# Side-chain recognition between a minibinder and an aminoglycoside acetyltransferase

The target was aminoglycoside N(6')-acetyltransferase type 1 from Salinicoccus, a member of an enzyme family that acetylates aminoglycoside antibiotics. The site combined a helical face with neighbouring strands and loops, and it presented aromatic, aliphatic and charged side chains to a helical minibinder of 90 residues.

Target sequence: MIARVDRSNIQDFADLALKLWPDSTREELERDFDVYISSSNDAVFIARAEEGAVGFAHCSLRVDYVPGAESSPAGYLEGIFVENEHRRKGYARTLVDACEQWATDKGCSDFASDCLLDNHNSIEMHQHLGFTEVERTVSFYKKL

Starting binder sequence: LSGLSPGERRRRVHEVYREILRALRRAAKYVRDEEGARRVAEQVYRLLLRVLPEDKARRLAERVYEFFAKRAKPGALRALEIEIQRTIEQ

Co-folded model of the target and the binder:
């Protein structure tokens, strides 16, 4: 089951997010999440199993440069999490489908995302979900 | 005094916001320490001064510093972006 997060169910989102960021407090997480909920350019979705919320996705409209996008604004997957025990059961697909539908309803023709180069699980998930990899970046710096 | 029309002000705010987003998203990939957090906060502060009074620019820049210095969760960056946009648009 997929539900959009609002003030009525923000606690379920916070409970799940504490598992991802256990060093954060509930108050800190809820403040940030309230900002997302109040933004018309953002949406958060949760996936629920019988035992409760097991995953979430956060999407936005991006108006700046998005690699691979041919239109602006582009829908963007800002973050996605599914508990390890519930992976490979279609939750990530269902969450991303909800984000894509939301972006389509906002008038977007493109949907994009990113992840860290060493996050192999996320790279694989994006490929499985039908994203096309468009760039990789390695940056070098030297202090003089 | 700047004397900008409402349309001119909206264009400047949009331009500054895009520059701030570029800076923040680059920093999210590469900043690893407090020195880097100070650098991105200073960069954002200078950009904010183009559209905000100094006291508001400073407060937002301090939040940028805190985000990067505290090893904040990835979602917190988007919340910060949203708040910056709201502040510079009003």
């Amino acid at each position: 089951m997929i539900a959009r997060v609002d003030r009525s169910n923000i606690q379920d989102f916070a409970d799940l997010a504490l598992k991802l960021w256990p060093d954060s407090t509930r108050e800190e997480l809820e403040r940030d999440f309230d900002v997302y909920i109040s933004s018309s350019n953002d949406a958060v979705f949760i996936a629920r199993a019988e035992e409760g919320a097991v995953g979430f996705a956060h999407c936005s409209l991006r108006v700046d440069y998005v690699p691979g996008a041919e239109s602006s604004p582009a829908g963007y997957l800002e973050g996605i999490f599914v508990e390890n025990e519930h992976r490979r059961k279609g939750y990530a697909r269902t969450l991303v489908d909800a984000c894509e539908q939301w972006a389509t309803d906002k008038g977007c023709s493109d949907f994009a995302s990113d992840c860290l180069l060493d996050n192999h699980n996320s790279i694989e998930m994006h490929q499985h979900l039908g994203f096309t990899e468009v760039e990789r970046t390695v940056s070098f710096y030297k202090k003089l | 005094l700047s004397g900008l029309s409402p349309g001119e002000r909206r264009r400047r705010v949009h331009e500054v916001y895009r520059e701030i987003l570029r800076a923040l998203r680059r920093a999210a990939k590469y900043v690893r320490d407090e020195e880097g957090a100070r650098r991105v906060a200073e960069q954002v502060y200078r950009l904010l001064l183009r559209v905000l009074p100094e006291d508001k620019a400073r407060r937002l820049a301090e939040r940028v510093y805190e985000f990067f210095a505290k090893r904040a969760k990835p979602g917190a960056l988007r919340a910060l972006e949203i708040e910056i946009q709201r502040t510079i648009e009003q």

All structures and binding effects were predicted from modelled interfaces, and none was measured. Each design was made from the best binder up to that point, called the template, and was compared with it. All replacements were in the binder.

## Helix 4 and the loop before it

Arg39→Gly + Arg78→Asn was worth a look, because it greatly impaired predicted binding, leaving no reliable model of the complex. In the template, Arg78 of helix 4 lay against the target's Tyr36 and His58 and formed a salt bridge with its Asp42. Asparagine, short and neutral, probably could not do the same. Binder Arg39 had no steady contact, but glycine there may have loosened helix 2, so the blame could not be assigned.

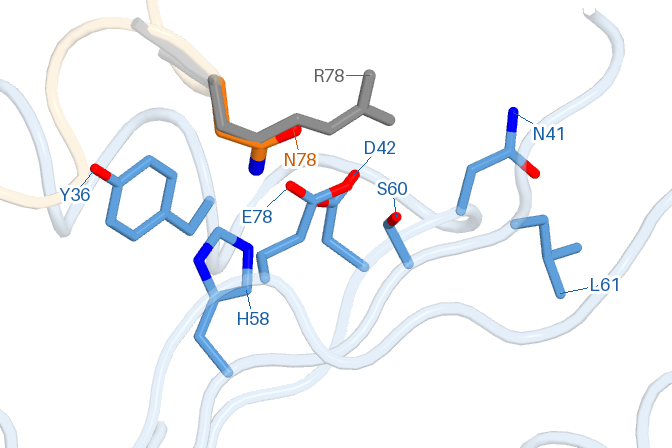
Arg78→Asn laid onto the template's pose, with the old side chain in gray, the new one in orange and target residues, including Tyr36, Asp42 and His58, in blue. Each close-up shows one of several predicted models, with close polar atoms joined by dashes; the text counts only contacts that most of the models share.

With Arg78→Tyr + Gln85→Leu applied, binding was expected to be greatly reduced, and the binder could not be placed with confidence. Tyrosine kept bulk at position 78 but had no charge to offer target Asp42. Binder Gln85 had only grazed target Asn41, which made the lost arginine the likelier cause.

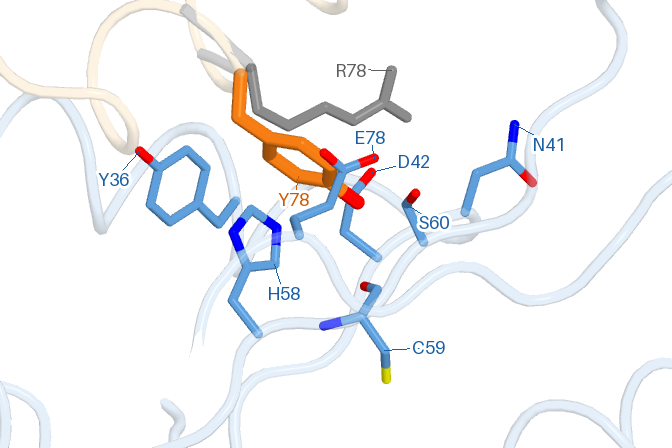
Arg78→Tyr laid onto the template's pose, near target Tyr36, Asp42 and His58.

For Lys73→Gln + Ile82→Val, computed binding went down sharply, and no dependable pose emerged. Lys73, in a binder loop, had rested on target Trp21 and Leu29 and paired with Asp32, while binder Ile82 had fitted against target Val35, Tyr36 and Ser39. One replacement removed a charge and the other trimmed a hydrophobic side chain, and either could have mattered.

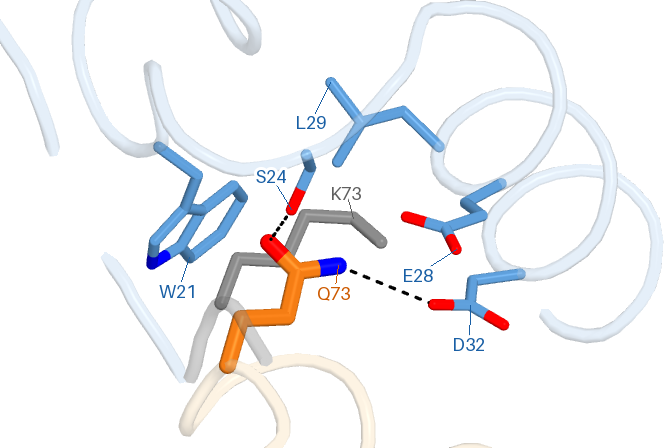
Lys73→Gln beside target Trp21, Leu29 and Asp32.

Arg78→His rendered the binder far less potent in the prediction, with no credible bound arrangement. This single replacement isolated position 78. Histidine is shorter than arginine and mostly uncharged at neutral pH, so the result suggested a need for both reach along target Tyr36 and a positive charge at target Asp42. The starting binder remained the template.

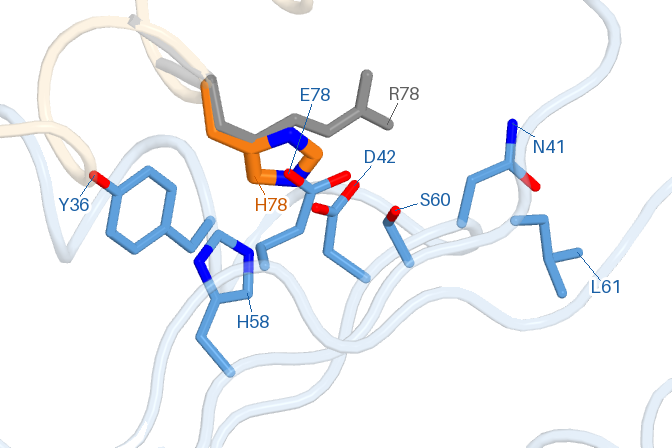
Arg78→His laid onto the template's pose, among target Tyr36, Asp42 and His58.

## Helix 1 and the target segment from Arg62 to Asp64

The model estimated that Arg18→Ile + Tyr30→Gln boosted binding. Binder Arg18 had merely brushed target Val63, whereas isoleucine settled against both Val63 and Asp64. At position 30, glutamine gave up the tyrosine's contact with target Ser139. A compact hydrophobic side chain was a plausible partner for valine, although the two replacements were not separated. Both were carried into the new template.

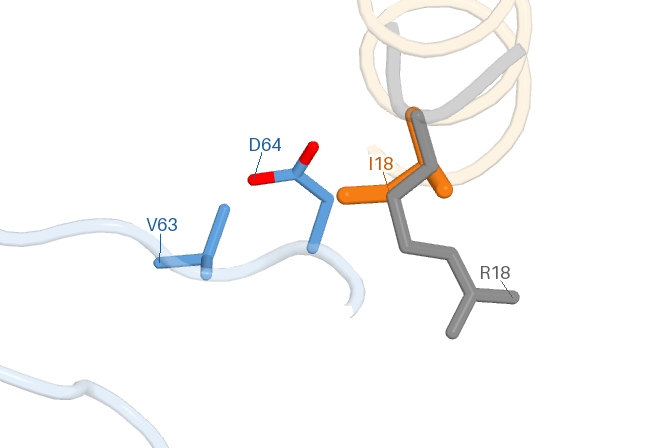
Arg18→Ile beside target Val63 and Asp64.

Following Arg25→His + Pro74→Val, the complex showed essentially unchanged predicted binding. Binder Arg25 had formed a salt bridge with target Asp64 while lying against the like-charged target Arg62. Histidine hydrogen-bonded to both and still touched Arg62, perhaps giving up an attraction and a repulsion together. In helix 4, valine lost the proline's contact with target Trp21. Neither replacement was kept.

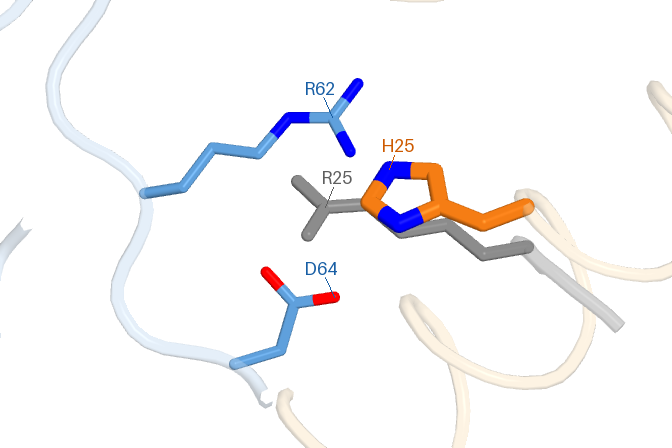
Arg25→His with target Arg62 and Asp64.

## The target surface around Tyr36 and Trp21

Ile82→Ser merited attention, because it severely impaired modelled binding and left the binder's position unresolved. In the template, Ile82 nestled among target Val35, Tyr36, Ser39 and Asp42. Small, polar serine probably could not cover the nonpolar surfaces of the valine and tyrosine. The earlier design containing Val82 was consistent with a need for hydrophobic bulk here.

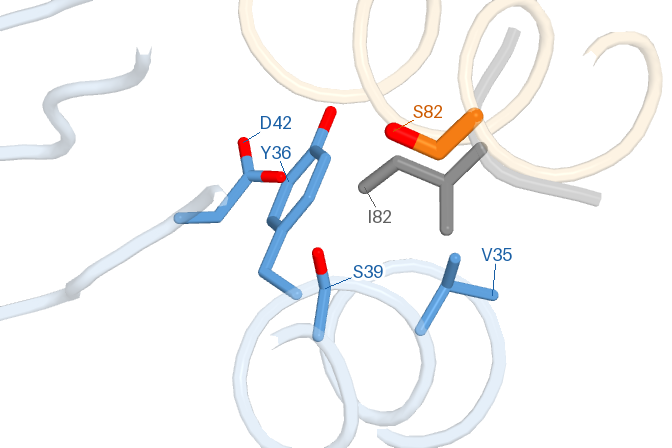
Ile82→Ser among target Val35, Tyr36, Ser39 and Asp42.

With Arg39→Ile + Gly75→Met applied, binding was predicted to be roughly maintained. Methionine preserved the backbone hydrogen bond from position 75 to target Tyr36 and reached into the target's aromatic cluster of Phe13, Trp21, Phe33, Tyr36 and Phe56. Meanwhile, binder position 39 lost a faint contact with target Tyr141, and binder Glu35 lost its salt bridge to target Lys143. Gains and losses may have cancelled, or the added packing may have been worth little. The template was unchanged.

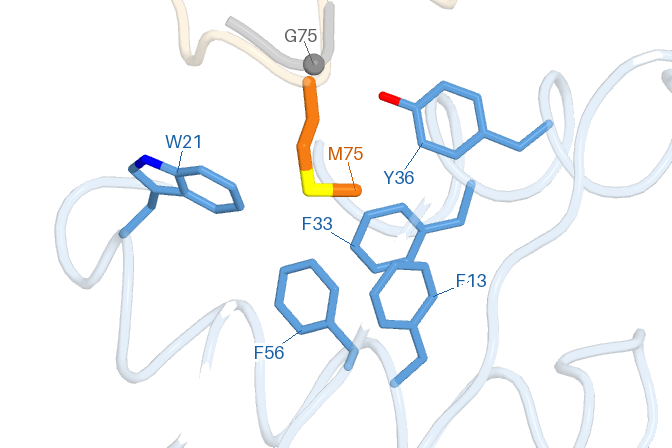
Gly75→Met with target Phe13, Trp21, Phe33, Tyr36 and Phe56.

For Ile18→Asn + Ala79→Met, predicted binding fell steeply, and no trustworthy complex was obtained. Asparagine put a polar amide where binder Ile18 had met target Val63 and Asp64. Binder Ala79 had sat against target Asp32, Val35 and Tyr36, where methionine may have been too large for the helices to approach closely. The design did not distinguish lost packing from crowding.

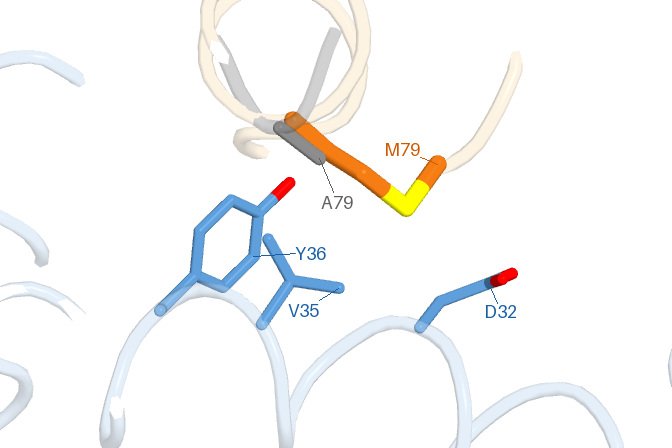
Ala79→Met facing target Asp32, Val35 and Tyr36.

Gly75→Arg + Arg86→Gln rendered the binder more potent in the model. Arg75 retained the backbone hydrogen bond to target Tyr36, laid its side chain against target Trp21 and Leu29, and added a hydrogen bond to target Ser24 and a salt bridge to target Asp32. A hydrocarbon stem with a charged tip appeared well suited to this mixed surface.

Binder Gln86 kept the hydrogen bonding to target Ser38, including its backbone, though not the arginine's packing. Elsewhere, binder Gln85 gained a hydrogen bond to target Asn41, and the salt bridge from binder Glu35 to target Lys143 disappeared. The contacts pointed toward Arg75 without proving it responsible, and both replacements entered the template.

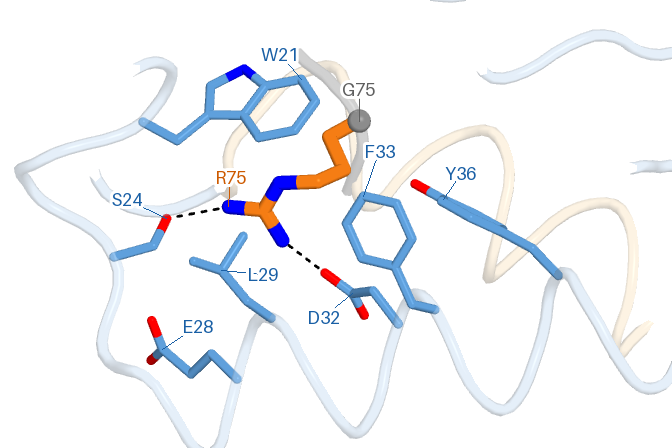
Gly75→Arg among target Trp21, Ser24, Leu29, Asp32 and Tyr36.

The model estimated that Arg32→Met + Lys73→His did not appreciably change binding. In this template, Lys73 only skimmed target Asp23 and Ser24, and its original partner, target Asp32, was paired with binder Arg75. Histidine added packing and a hydrogen bond to target Trp21, while methionine lost the contact of binder Arg32 with target Tyr141. These effects may have offset each other, and the pair was not adopted.

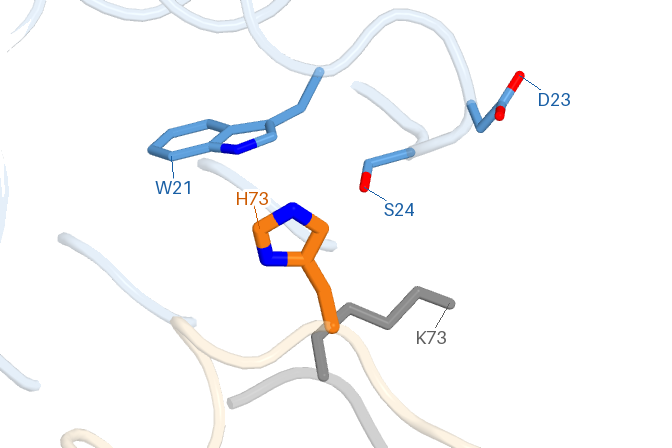
Lys73→His near target Trp21, Asp23 and Ser24.

Following Arg78→Tyr + Gln85→Ser, the modelled complex showed impaired binding and a different pose. Tyr78 lay among target Trp21, Phe33, Tyr36, Phe56 and His58 and hydrogen-bonded to the histidine, but the salt bridge to target Asp42 was gone. Serine also lost the glutamine's hydrogen bond to target Asn41. Broader aromatic packing apparently did not repay these polar losses, and the template stood.

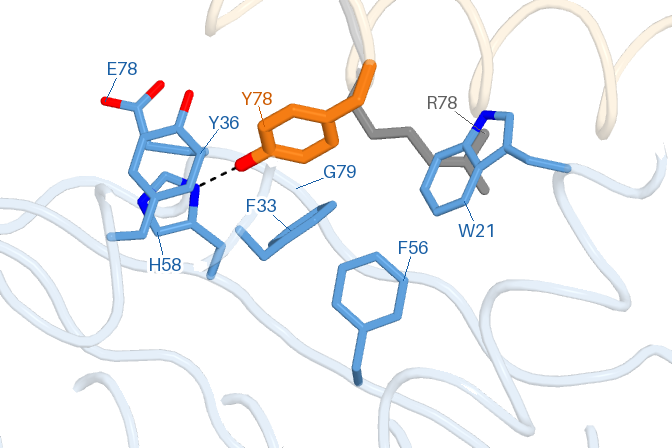
Arg78→Tyr with the old binder laid onto the new pose, near target Trp21, Phe33, Tyr36, Phe56 and His58.

Arg75→Phe + Gln86→Asn was worth examining, because it weakened predicted binding. Phenylalanine met target Trp21, Phe33, Tyr36 and Phe56 and kept the backbone hydrogen bond, but forfeited the polar links to target Ser24 and Asp32. Asparagine, a methylene shorter than glutamine, no longer held target Ser38.

Binder Lys73, Arg78 and Ala79 gained some packing, whereas binder Tyr17, Ile82 and Gln85 lost contact with target Val63, Asp42 and Asn41, respectively. Missing polar bonds at either end of helix 4 could have explained the decline, and the design was set aside.

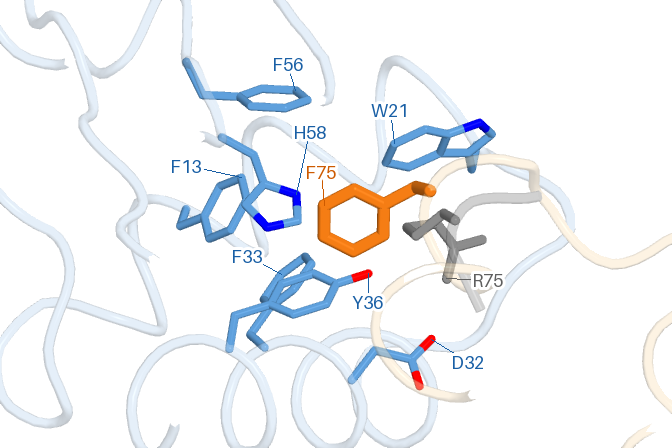
Arg75→Phe with target Trp21, Asp32, Phe33, Tyr36 and Phe56.

With Arg78→His + Glu83→Asp applied, expected binding was much reduced, and the binder found no well-defined position. Histidine again removed the arginine that paired with target Asp42, a replacement that had been very costly alone in the starting binder. Any further effect of shortening binder Glu83, which had leaned on target Val35, could not be discerned.

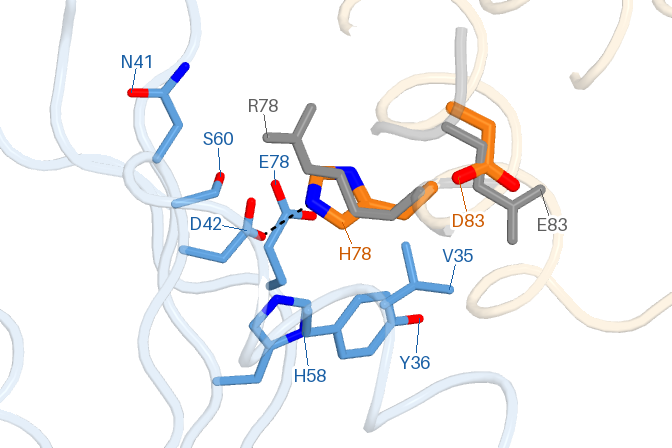
Arg78→His + Glu83→Asp beside target Val35, Tyr36, Asp42 and His58.

## Helix 4 and the binder's surrounding framework

For Arg25→Trp + Arg75→Thr, computed binding went down. Tryptophan lay against target Arg62 and Asp64 without the former salt bridge. Threonine touched target Trp21, Asp32 and Phe33 and kept the backbone bond to Tyr36, but it offered Asp32 a hydrogen bond in place of an ion pair and lost the link to Ser24. Binder Lys73 and Pro74 gained packing on target Ser24 and Trp21, respectively. Lost charge pairing at either replaced position was a reasonable explanation, and the template kept both arginines.

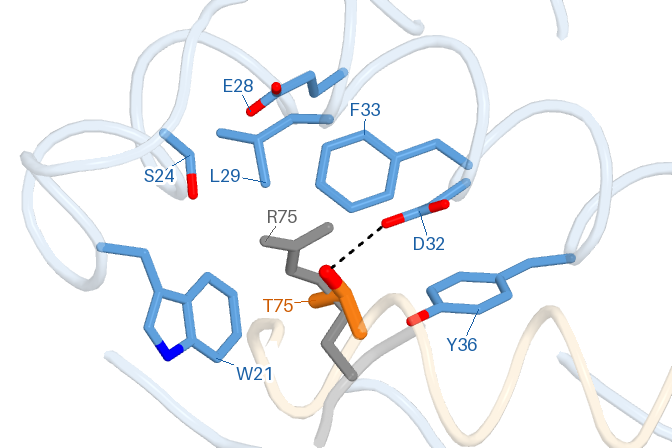
Arg75→Thr near target Trp21, Ser24, Asp32, Phe33 and Tyr36.

Ala28→Arg + Arg32→Glu rendered the binder neither clearly more nor less potent in the prediction. Binder position 28 made no lasting contact with either side chain, and glutamate lost the packing of binder Arg32 against target Tyr141. As in the design containing Met32, that contact seemed dispensable. Neither replacement was carried forward.

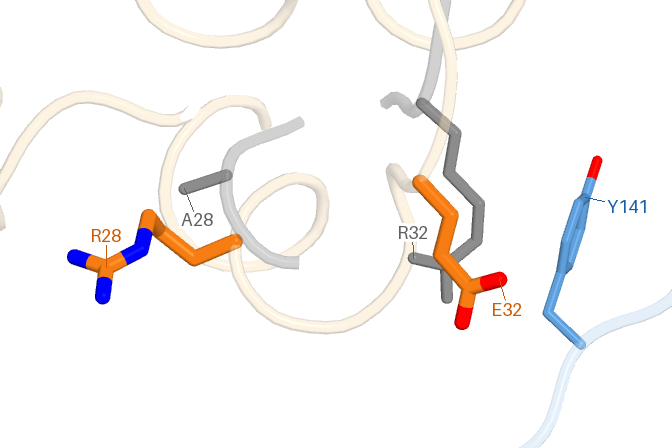
Ala28→Arg + Arg32→Glu with target Tyr141.

The model estimated that Ala76→Ser + Arg78→Pro greatly diminished binding, and it gave no convincing pose. Binder Ala76 had made only glancing contact with target Asp32 and Tyr36. Proline removed the side chain that engaged target Tyr36, His58 and Asp42 and, lacking a backbone amide hydrogen, may also have distorted helix 4. It was the more probable cause, though serine was not tested alone.

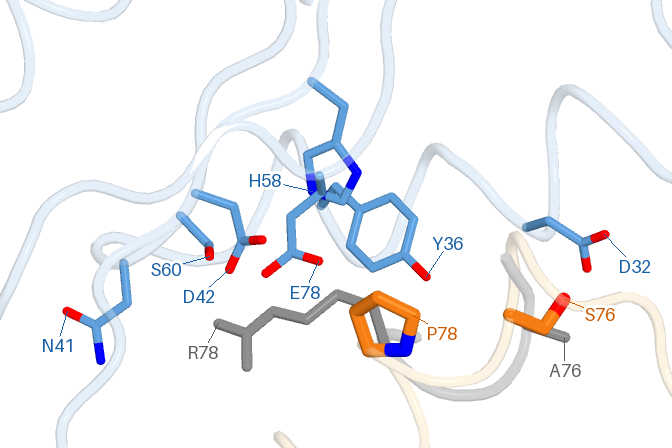
Ala76→Ser + Arg78→Pro near target Asp32, Tyr36, Asp42 and His58.

Following Phe67→Val, the complex showed improved predicted binding. Neither side chain at this position in helix 3 made steady contact with the target, although binder Arg75 gained packing against target Asp32. A small adjustment within the binder was possible, but direct contacts did not explain the gain. Val67 was retained.

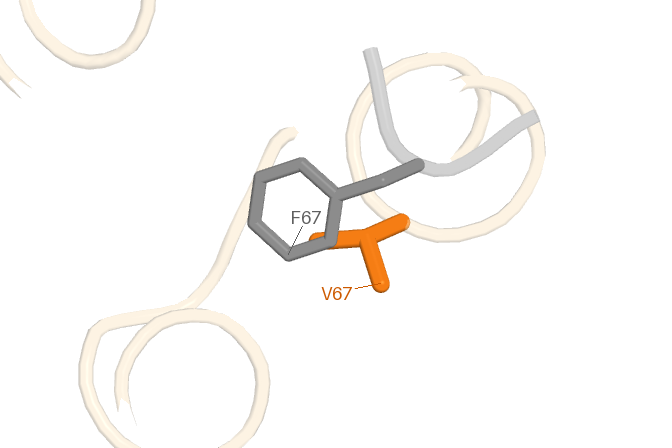
Phe67→Val, with no target residue close enough to be drawn.

## The interface as a whole

The best design carried Arg18→Ile + Tyr30→Gln + Phe67→Val + Gly75→Arg + Arg86→Gln. Its predicted binding was far better than that of the starting binder, and its interface was modelled with confidence.

Final binder sequence: LSGLSPGERRRRVHEVYIEILRALRRAAKQVRDEEGARRVAEQVYRLLLRVLPEDKARRLAERVYEVFAKRAKPRALRALEIEIQQTIEQ

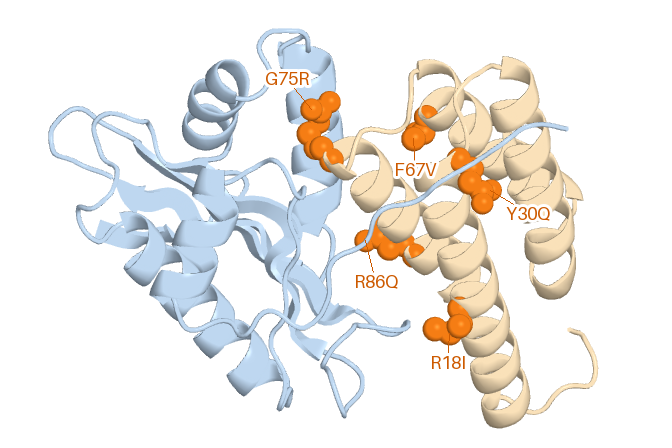
The whole final complex, with the target in pale blue, the binder in pale orange and the side chains that differ from the start as orange spheres.

The predictions favored a binder anchored by helix 4 around target Tyr36. The firmest evidence, from single replacements, supported a long, positively charged arginine at binder position 78 to pair with target Asp42, and a hydrophobic isoleucine at 82 to cover target Val35 and Tyr36. Paired replacements suggested arginine at binder position 75 for target Asp32 and Ser24, a small residue at 79, and a polar side chain at 86 long enough to reach target Ser38. On helix 1, they favored Ile18 against target Val63 and a residue at 25 able to make a polar bond to target Asp64. Away from the contact surface, valine was preferred to phenylalanine at binder position 67.

The changes to avoid, by the same predictions, were replacing binder Arg78 and making position 82 small and polar, and probably also enlarging position 79 or removing the charge at 75. Designs that added packing in the target's aromatic cluster brought no predicted gain, and the favored interface combined hydrophobic contact with charge pairing to the target's aspartates.